# Designing a nanobody against an ANTAR domain protein

The target was an ANTAR domain-containing protein from Pseudomonadota: MTPDPIQLRSLRDIRVAVIHPDDEDARVLCEQLRRFGCRVTALWPEPNHLPEGTEAVFFSIQSERDAAHPWLAGSSHAVLIALLAYENPAVLEAAAAANVHGVLPKPIRPFGVLATLYVARMLFRYEERLLNRIAKLDETLRTRRIVERAMKILATRQGISEDEAYAIIRREAMRKQLPVSSMAESIVHAEAIYGLPPDRGAPDRAE

The starting nanobody, numbered sequentially along its chain: EVQLVESGGGLVQAGGSLRLSCVASGITLANSINAWYRQPPGNERDWVATIIYTSAHYADSVKGRFTVSRDNAKNTLYLQMNSLEPEDTATYYCWDNRRKIWGQGTLVTVSS

A model of the two together, with the target as the first chain:
């Protein structure tokens, strides 16, 4: 299968951080990345923060202690590729815990750098889609719960069905140009702060 | 629902101690990289400490005073802060690398 030309062009001008001592491995890696058209920043000693807009990070893991990276929390939008000199369990576990998208063995050779970066970017995009999906599902569940609570509050307070309560919430949200969930949040928040007794008493049937 | 919730912040005199807790729900902290960061007023968020498995790592400014730990059974990350200095005043944030999420933060104020 021939790679999509657009996907190969996606490597041009991507911002890459290489966090590694200035040695032969770093020079070979940076040279190869620049040949692909990447914008490479070589960094050492290890920075507290990634340069703005970094899209890929190549960094070394030689022991468990090398997996503590101050910049890691700022790498949410970057592909992570670990450079490994050793394959002992501690190093492999550190790479897994860092959720790296690829590995390159030392000594770094030009062969394999493009393929590793390309595949790592594909895995990163898949991971992003999964995390975004999870976030959307969490918001959907939260939204359902808050709307259901608001419906129950209105139904109890006004002595109406939950369907009628929902219609009211939807109408008020539309009138105020707010999402239904925002209108529901307001109702629930008001009840939690001002949970006053019903003006005419609750329906005496529910229990 | 996935979240990290910090607690244990507050006002403390210089030289005092606090223990921060970060309780995770909807995710498991075990076998992840977890960290504490802090944001002093008007400044950038700075790294404080990281735990990976049983190994702990610290910023130079807190070495010997702060201890990070994780209780996997309680799904909770801790930061024990001793010998607090006014420079430690900041909002402290918990981070989970597996899910790439932050907590909402807990404020620590160290008075002189």
């Amino acid at each position: 299968m021939t790679p999509d030309p657009i996907q190969l062009r996606s490597l041009r001008d991507i911002r890459v951080a290489v966090i590694h001592p200035d040695d032969e491995d770093a020079r070979v890696l940076c040279e190869q990345l620049r040949r692909f058209g990447c914008r490479v920043t070589a960094l050492w000693p290890e920075p507290n923060h990634l340069p703005e807009g970094t899209e890929a990070v190549f960094f070394s893991i030689q022991s468990e202690r090398d997996a503590a990276h101050p910049w890691l929390a700022g790498s949410s939008h970057a592909v992570l590729i670990a450079l490994l000199a050793y394959e002992n369990p501690a190093v492999l576990e550190a790479a897994a815990a860092a959720n790296v998208h690829g590995v390159l063995p030392k000594p770094i050779r030009p062969f394999g750098v493009l393929a590793t970066l390309y595949v790592a970017r594909m895995l990163f995009r898949y991971e992003e889609r999964l995390l975004n999906r999870i976030a959307k599902l969490d918001e959907t569940l939260r939204t359902r719960r808050i709307v259901e609570r608001a419906m129950k509050i209105l139904a109890t307070r006004q002595g109406i069905s939950e369907d009628e309560a929902y219609a009211i919430i939807r109408r008020e949200a539309m009138r105020k140009q707010l999402p239904v969930s925002s209108m529901a949040e307001s109702i629930v928040h008001a009840e939690a702060i001002y949970g006053l007794p019903p003006d005419r008493g609750a329906p005496d049937r529910a229990e | 629902e996935v979240q990290l919730v910090e607690s244990g912040g507050g006002l403390v005199q210089a030289g005092g101690s606090l223990r921060l807790s970060c309780v995770a729900s909807g995710i498991t902290l075990a076998n992840s990289i977890n960290a504490w960061y802090r944001q002093p007023p008007g400044n950038e968020r700075d790294w404080v400490a990281t735990i990976i498995y049983t190994s702990a790592h610290y910023a130079d400014s807190v070495k010997g005073r702060f201890t990070v730990s994780r209780d996997n059974a309680k799904n909770t990350l801790y930061l024990q802060m001793n010998s607090l200095e006014p420079e430690d005043t900041a909002t402290y944030y918990c981070w989970d690398n597996r899910r790439k999420i932050w907590g909402q933060g807990t404020l620590v104020t160290v008075s002189s």

All structures and binding outcomes here were computed, not measured.

## CDR1, CDR2 and the surface around target E64

The first variant, Y53→R/S55→R, was a far poorer predicted binder than the start. Both original CDR2 residues had rested against target E64, and Y53 had also reached target E93. Arginines might seem suited to those acids, but no reliable binding pose emerged to explain the result.

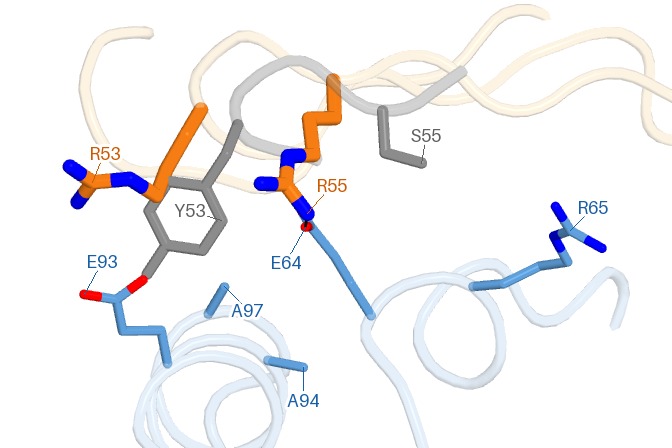
Y53→R/S55→R near target E64 and E93, with old side chains in gray, new ones in orange and target residues in blue. Throughout, dashed lines are the polar contacts of just the one model drawn; the text counts only contacts that most of the models share.

I33→V/Y53→F was about as good a predicted binder as the start, which remained the running best. In CDR1, the smaller valine kept target L72 and A97 but lost A98. F53 still touched target E93, without tyrosine's hydrogen bond to that backbone or its contact with E64, suggesting that neither was essential.

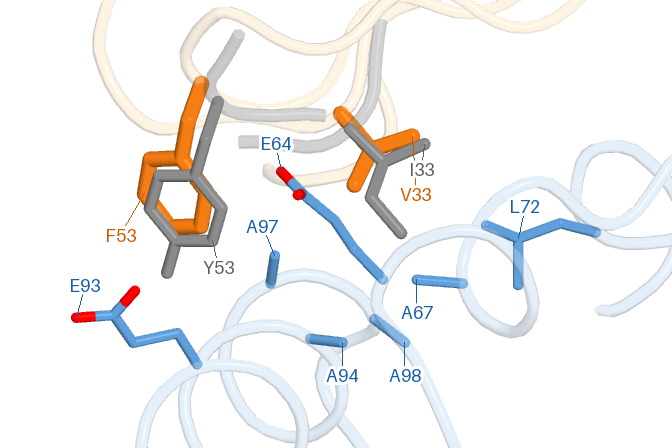
I33→V/Y53→F with target E64, L72, E93, A97 and A98.

Y53→A/R98→K also left predicted binding essentially unchanged and was not kept. Alanine only grazed target E64, while K98 in CDR3 preserved the backbone hydrogen bond to target N99. The aromatic ring at position 53 appeared dispensable.

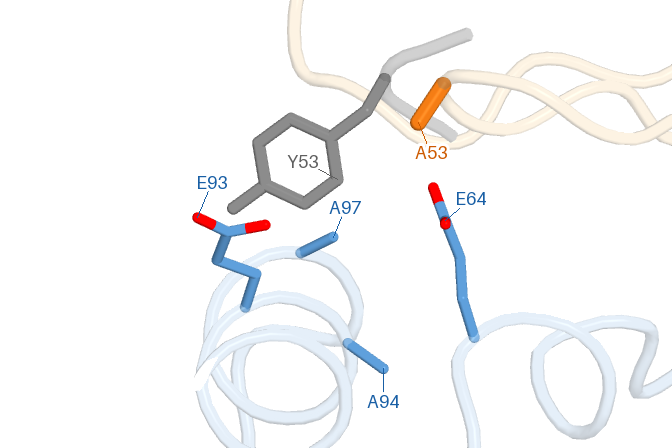
Y53→A with target E64 and E93.

With T50→W/S55→K, the nanobody became a far poorer predicted binder. T50 in CDR2 had sat against target A68, where tryptophan may be too bulky. The complex could not be modelled reliably, however, and either mutation could have been responsible.

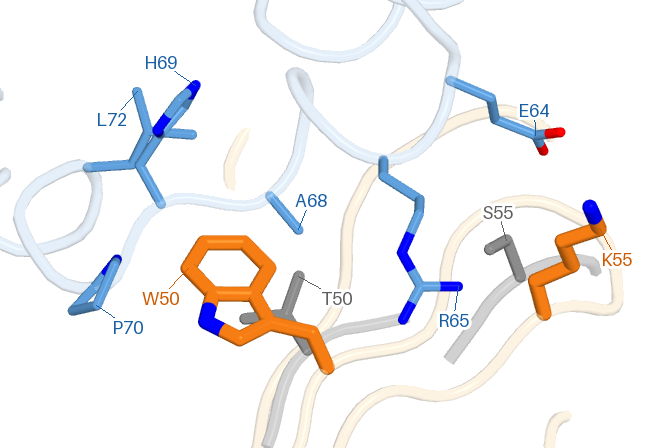
T50→W/S55→K near target E64 and A68.

I33→L/Y53→A gave a better predicted binder and became the running best. Leucine lay against target L72 and A97, while A53 made no lasting contact. Nearby, binder W47 gained target A68, binder I52 gained target A67, and binder H57 formed a hydrogen bond to the target's E64 backbone, although binder Y37 lost its bond to target A73. Leucine's shape may have let the surrounding residues settle more closely, but it was never tested alone.

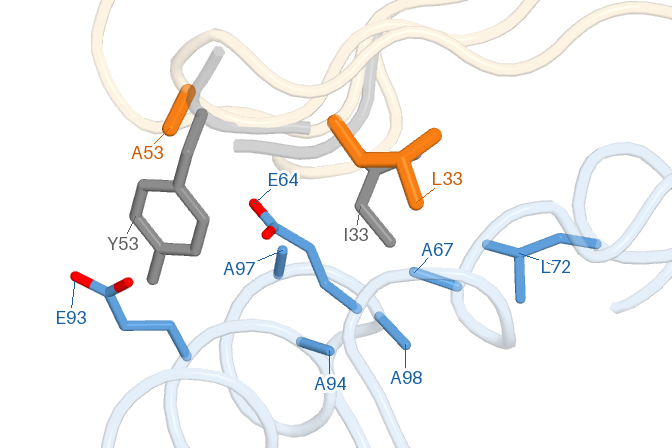
I33→L/Y53→A with target E64, A67, L72, E93 and A97.

## The nonpolar patch from target A67 to A98

L33→R/I52→T was a poorer predicted binder than the new running best. Arginine hydrogen-bonded to the target's A67 backbone and kept L72 but lost A97. T52 in CDR2 only brushed target A67, where isoleucine had contacted both A67 and A97. One possible cost was placing a charge against this nonpolar surface.

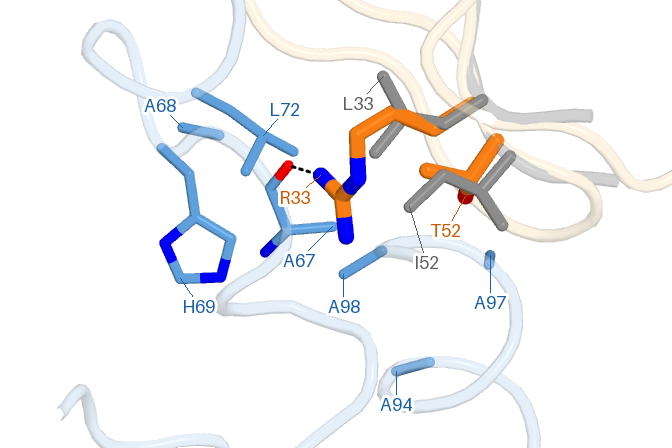
L33→R/I52→T with target A67, L72 and A97.

The next variant, L33→G/N97→S, was a far poorer predicted binder. It removed both the leucine covering target L72 and A97 and the CDR3 asparagine that hydrogen-bonded to the backbone of target A97 and A98. No dependable pose remained, and the two effects could not be separated.

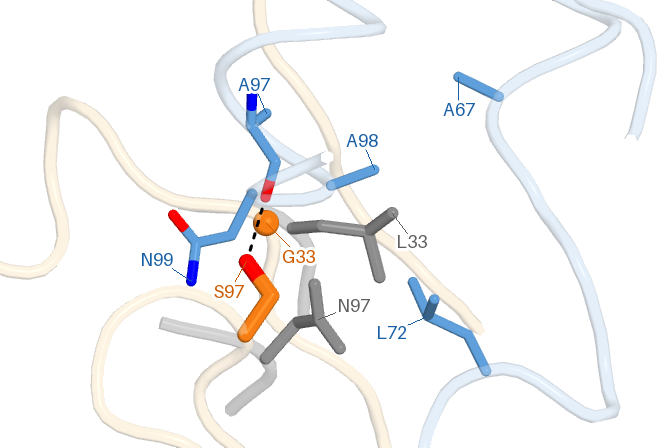
L33→G/N97→S with target L72, A97, A98 and N99.

H57→W/W95→L likewise produced a far poorer predicted binder. In CDR2, W57 lay along target E64, R65 and A68 but lacked histidine's hydrogen bond to the E64 backbone. In CDR3, L95 no longer reached target A73, and binder W47 and I52 also lost contacts. The larger ring at 57 apparently did not make up for these losses.

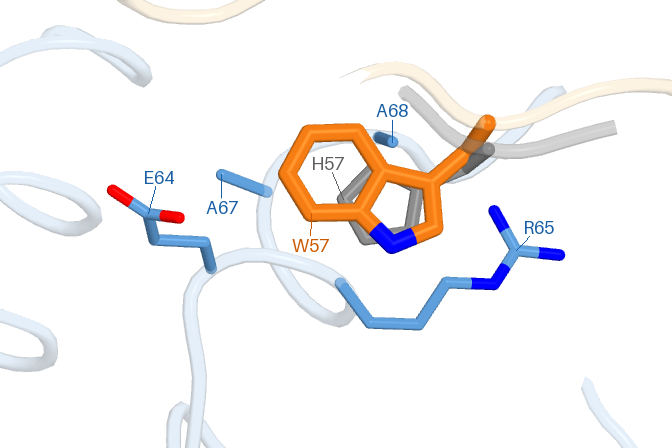
H57→W with target E64, R65 and A68.

L33→R/T50→V made for a poorer predicted binder. This time arginine kept target L72 and A97 and hydrogen-bonded to the backbone of A67 and A68. However, V50 made only glancing contact with target A68, and binder H57 lost its hold on that residue. Both R33 variants had added hydrogen bonding yet fared worse, hinting that this site preferred a nonpolar side chain.

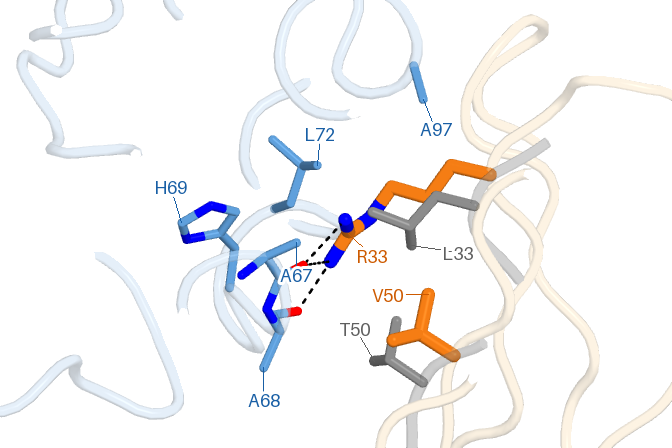
L33→R/T50→V with target A67, A68, L72 and A97.

## The edges of the interface

S55→R/R99→H was a poorer predicted binder too. R55 formed a salt bridge with target E64, while H99 in CDR3 lost arginine's faint contact with target D138. Salt bridges near solvent often gain little, because both partners must give up water, which may be why this one did not rescue the variant.

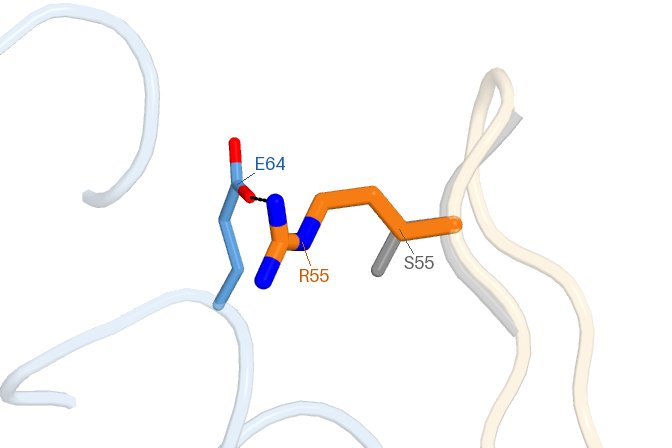
S55→R beside target E64.

N31→G/I52→T yielded a better predicted binder and took over as the running best. Position 31 in CDR1 had no steady target contact before or after, and threonine touched target A67 and A97 more lightly than isoleucine had. The contacts did not explain the gain. Glycine may have eased the loop's conformation, but neither mutation was tested separately.

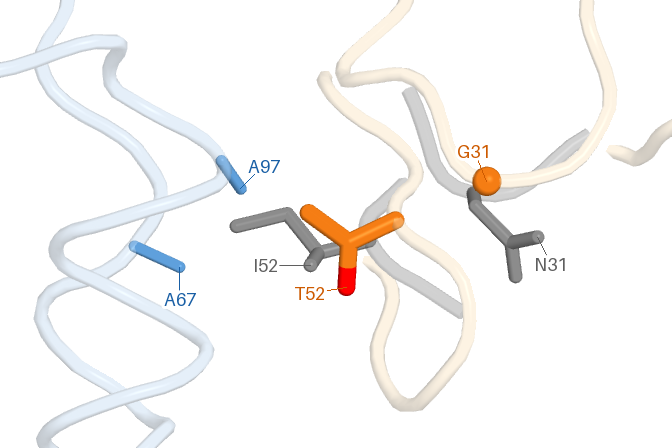
N31→G/I52→T with target A67 and A97.

## CDR2, CDR3 and the backbone of target A97 and A98

T54→R/N97→F was a far poorer predicted binder than that running best, with no trustworthy pose. T54 in CDR2 had only skimmed target E64, whereas binder N97 had touched target L72 and hydrogen-bonded to the A97 and A98 backbone. Phenylalanine's side chain cannot make those bonds, a plausible cause, though the arginine may have contributed.

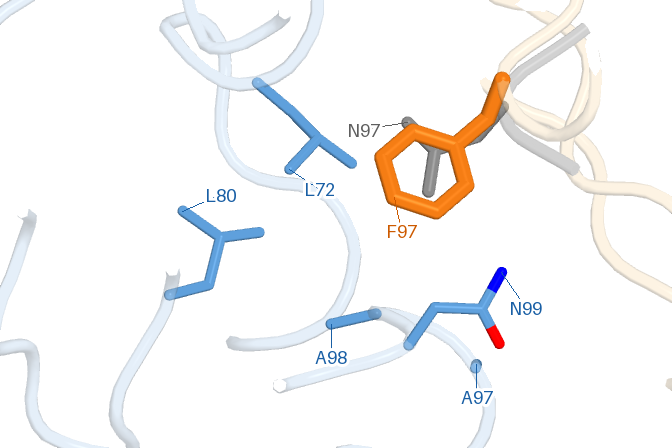
N97→F with target L72, A97, A98 and N99.

T52→E/R99→L turned out to be a poorer predicted binder. Glutamate grazed target A94 and A97 instead of A67 and A97, and leucine traded light contact with target I134 and D138 for equally light contact with L131. These small shifts explained little, although alanines offer a glutamate no charged partner.

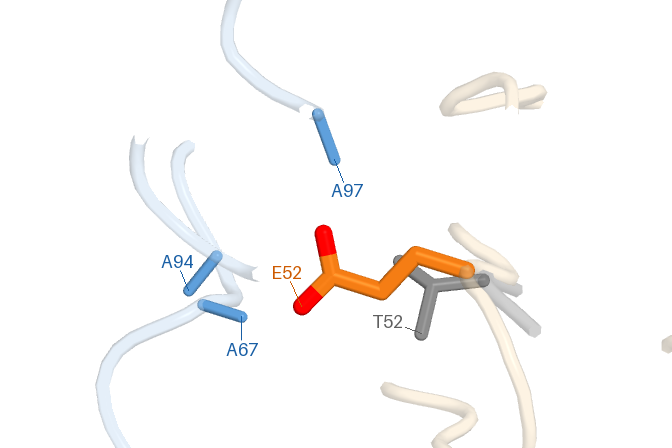
T52→E with target A67, A94 and A97.

N97→D/R98→N resulted in a far poorer predicted binder. Both new residues hydrogen-bonded to target N99, and D97 still touched target L72. But the bonds to the target's A97 and A98 backbone disappeared, as did binder H57's bond to target E64. Aspartate has nearly asparagine's shape without its hydrogen-donating amide, so donation to backbone carbonyls was probably what this site needed.

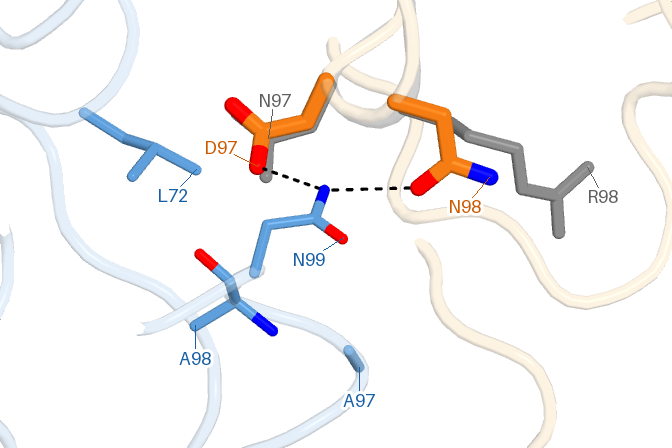
N97→D/R98→N with target L72, A97, A98 and N99.

T50→I/R98→Q was also a far poorer predicted binder. Isoleucine contacted target A68 as threonine had, and glutamine stayed at the fringe of target N99. Binder H57 again lost its hydrogen bond to the target's E64 backbone, so a larger residue at 50 may have disturbed its neighbor, though Q98 could not be ruled out.

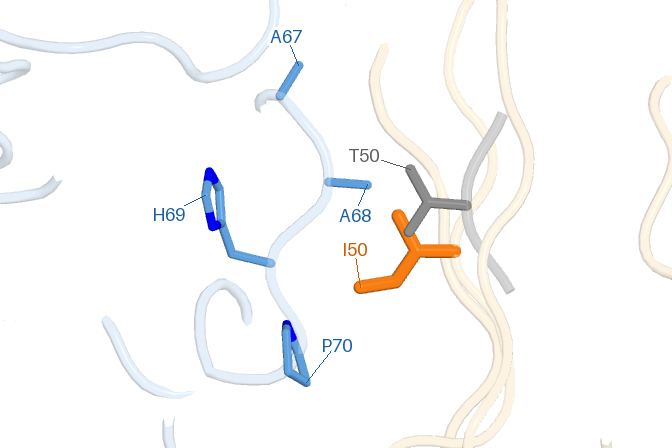
T50→I near target A67 and A68.

## The complete interface

The best design carried N31→G/I33→L/I52→T/Y53→A. It was a far better predicted binder than the start, with a moderately confident modelled interface.

Its sequence was: EVQLVESGGGLVQAGGSLRLSCVASGITLAGSLNAWYRQPPGNERDWVATITATSAHYADSVKGRFTVSRDNAKNTLYLQMNSLEPEDTATYYCWDNRRKIWGQGTLVTVSS

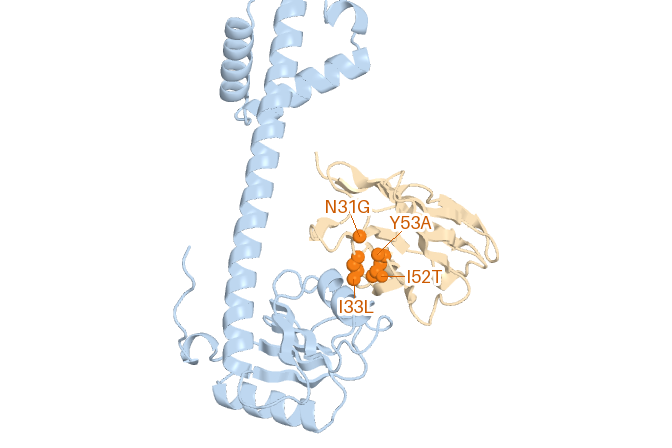
The final complex, with the target in pale blue, the binder in pale orange and side chains that differ from the start as orange spheres.

The predictions favor covering the target's nonpolar surface while hydrogen-bonding to its exposed backbone. On the binder, that means leucine at 33 against target L72 and A97, asparagine at 97 for the A97 and A98 backbone, histidine at 57 for the E64 backbone, and a small threonine at 50 against A68. Binder aromatics Y37, W47, W95 and W102 together cover target A68, P70 and A73, though only W95 was varied. Binder E44 and K100 add peripheral contacts with target H49 and S76.

Positions 31, 52 and 53 can be small and need little direct contact. The predictions disfavored every variant that replaced N97 or T50, put a charge at 33 or 52, or aimed a positive residue at target E64. Because mutations always came in pairs, these preferences remain inferences, strongest where several variants agreed.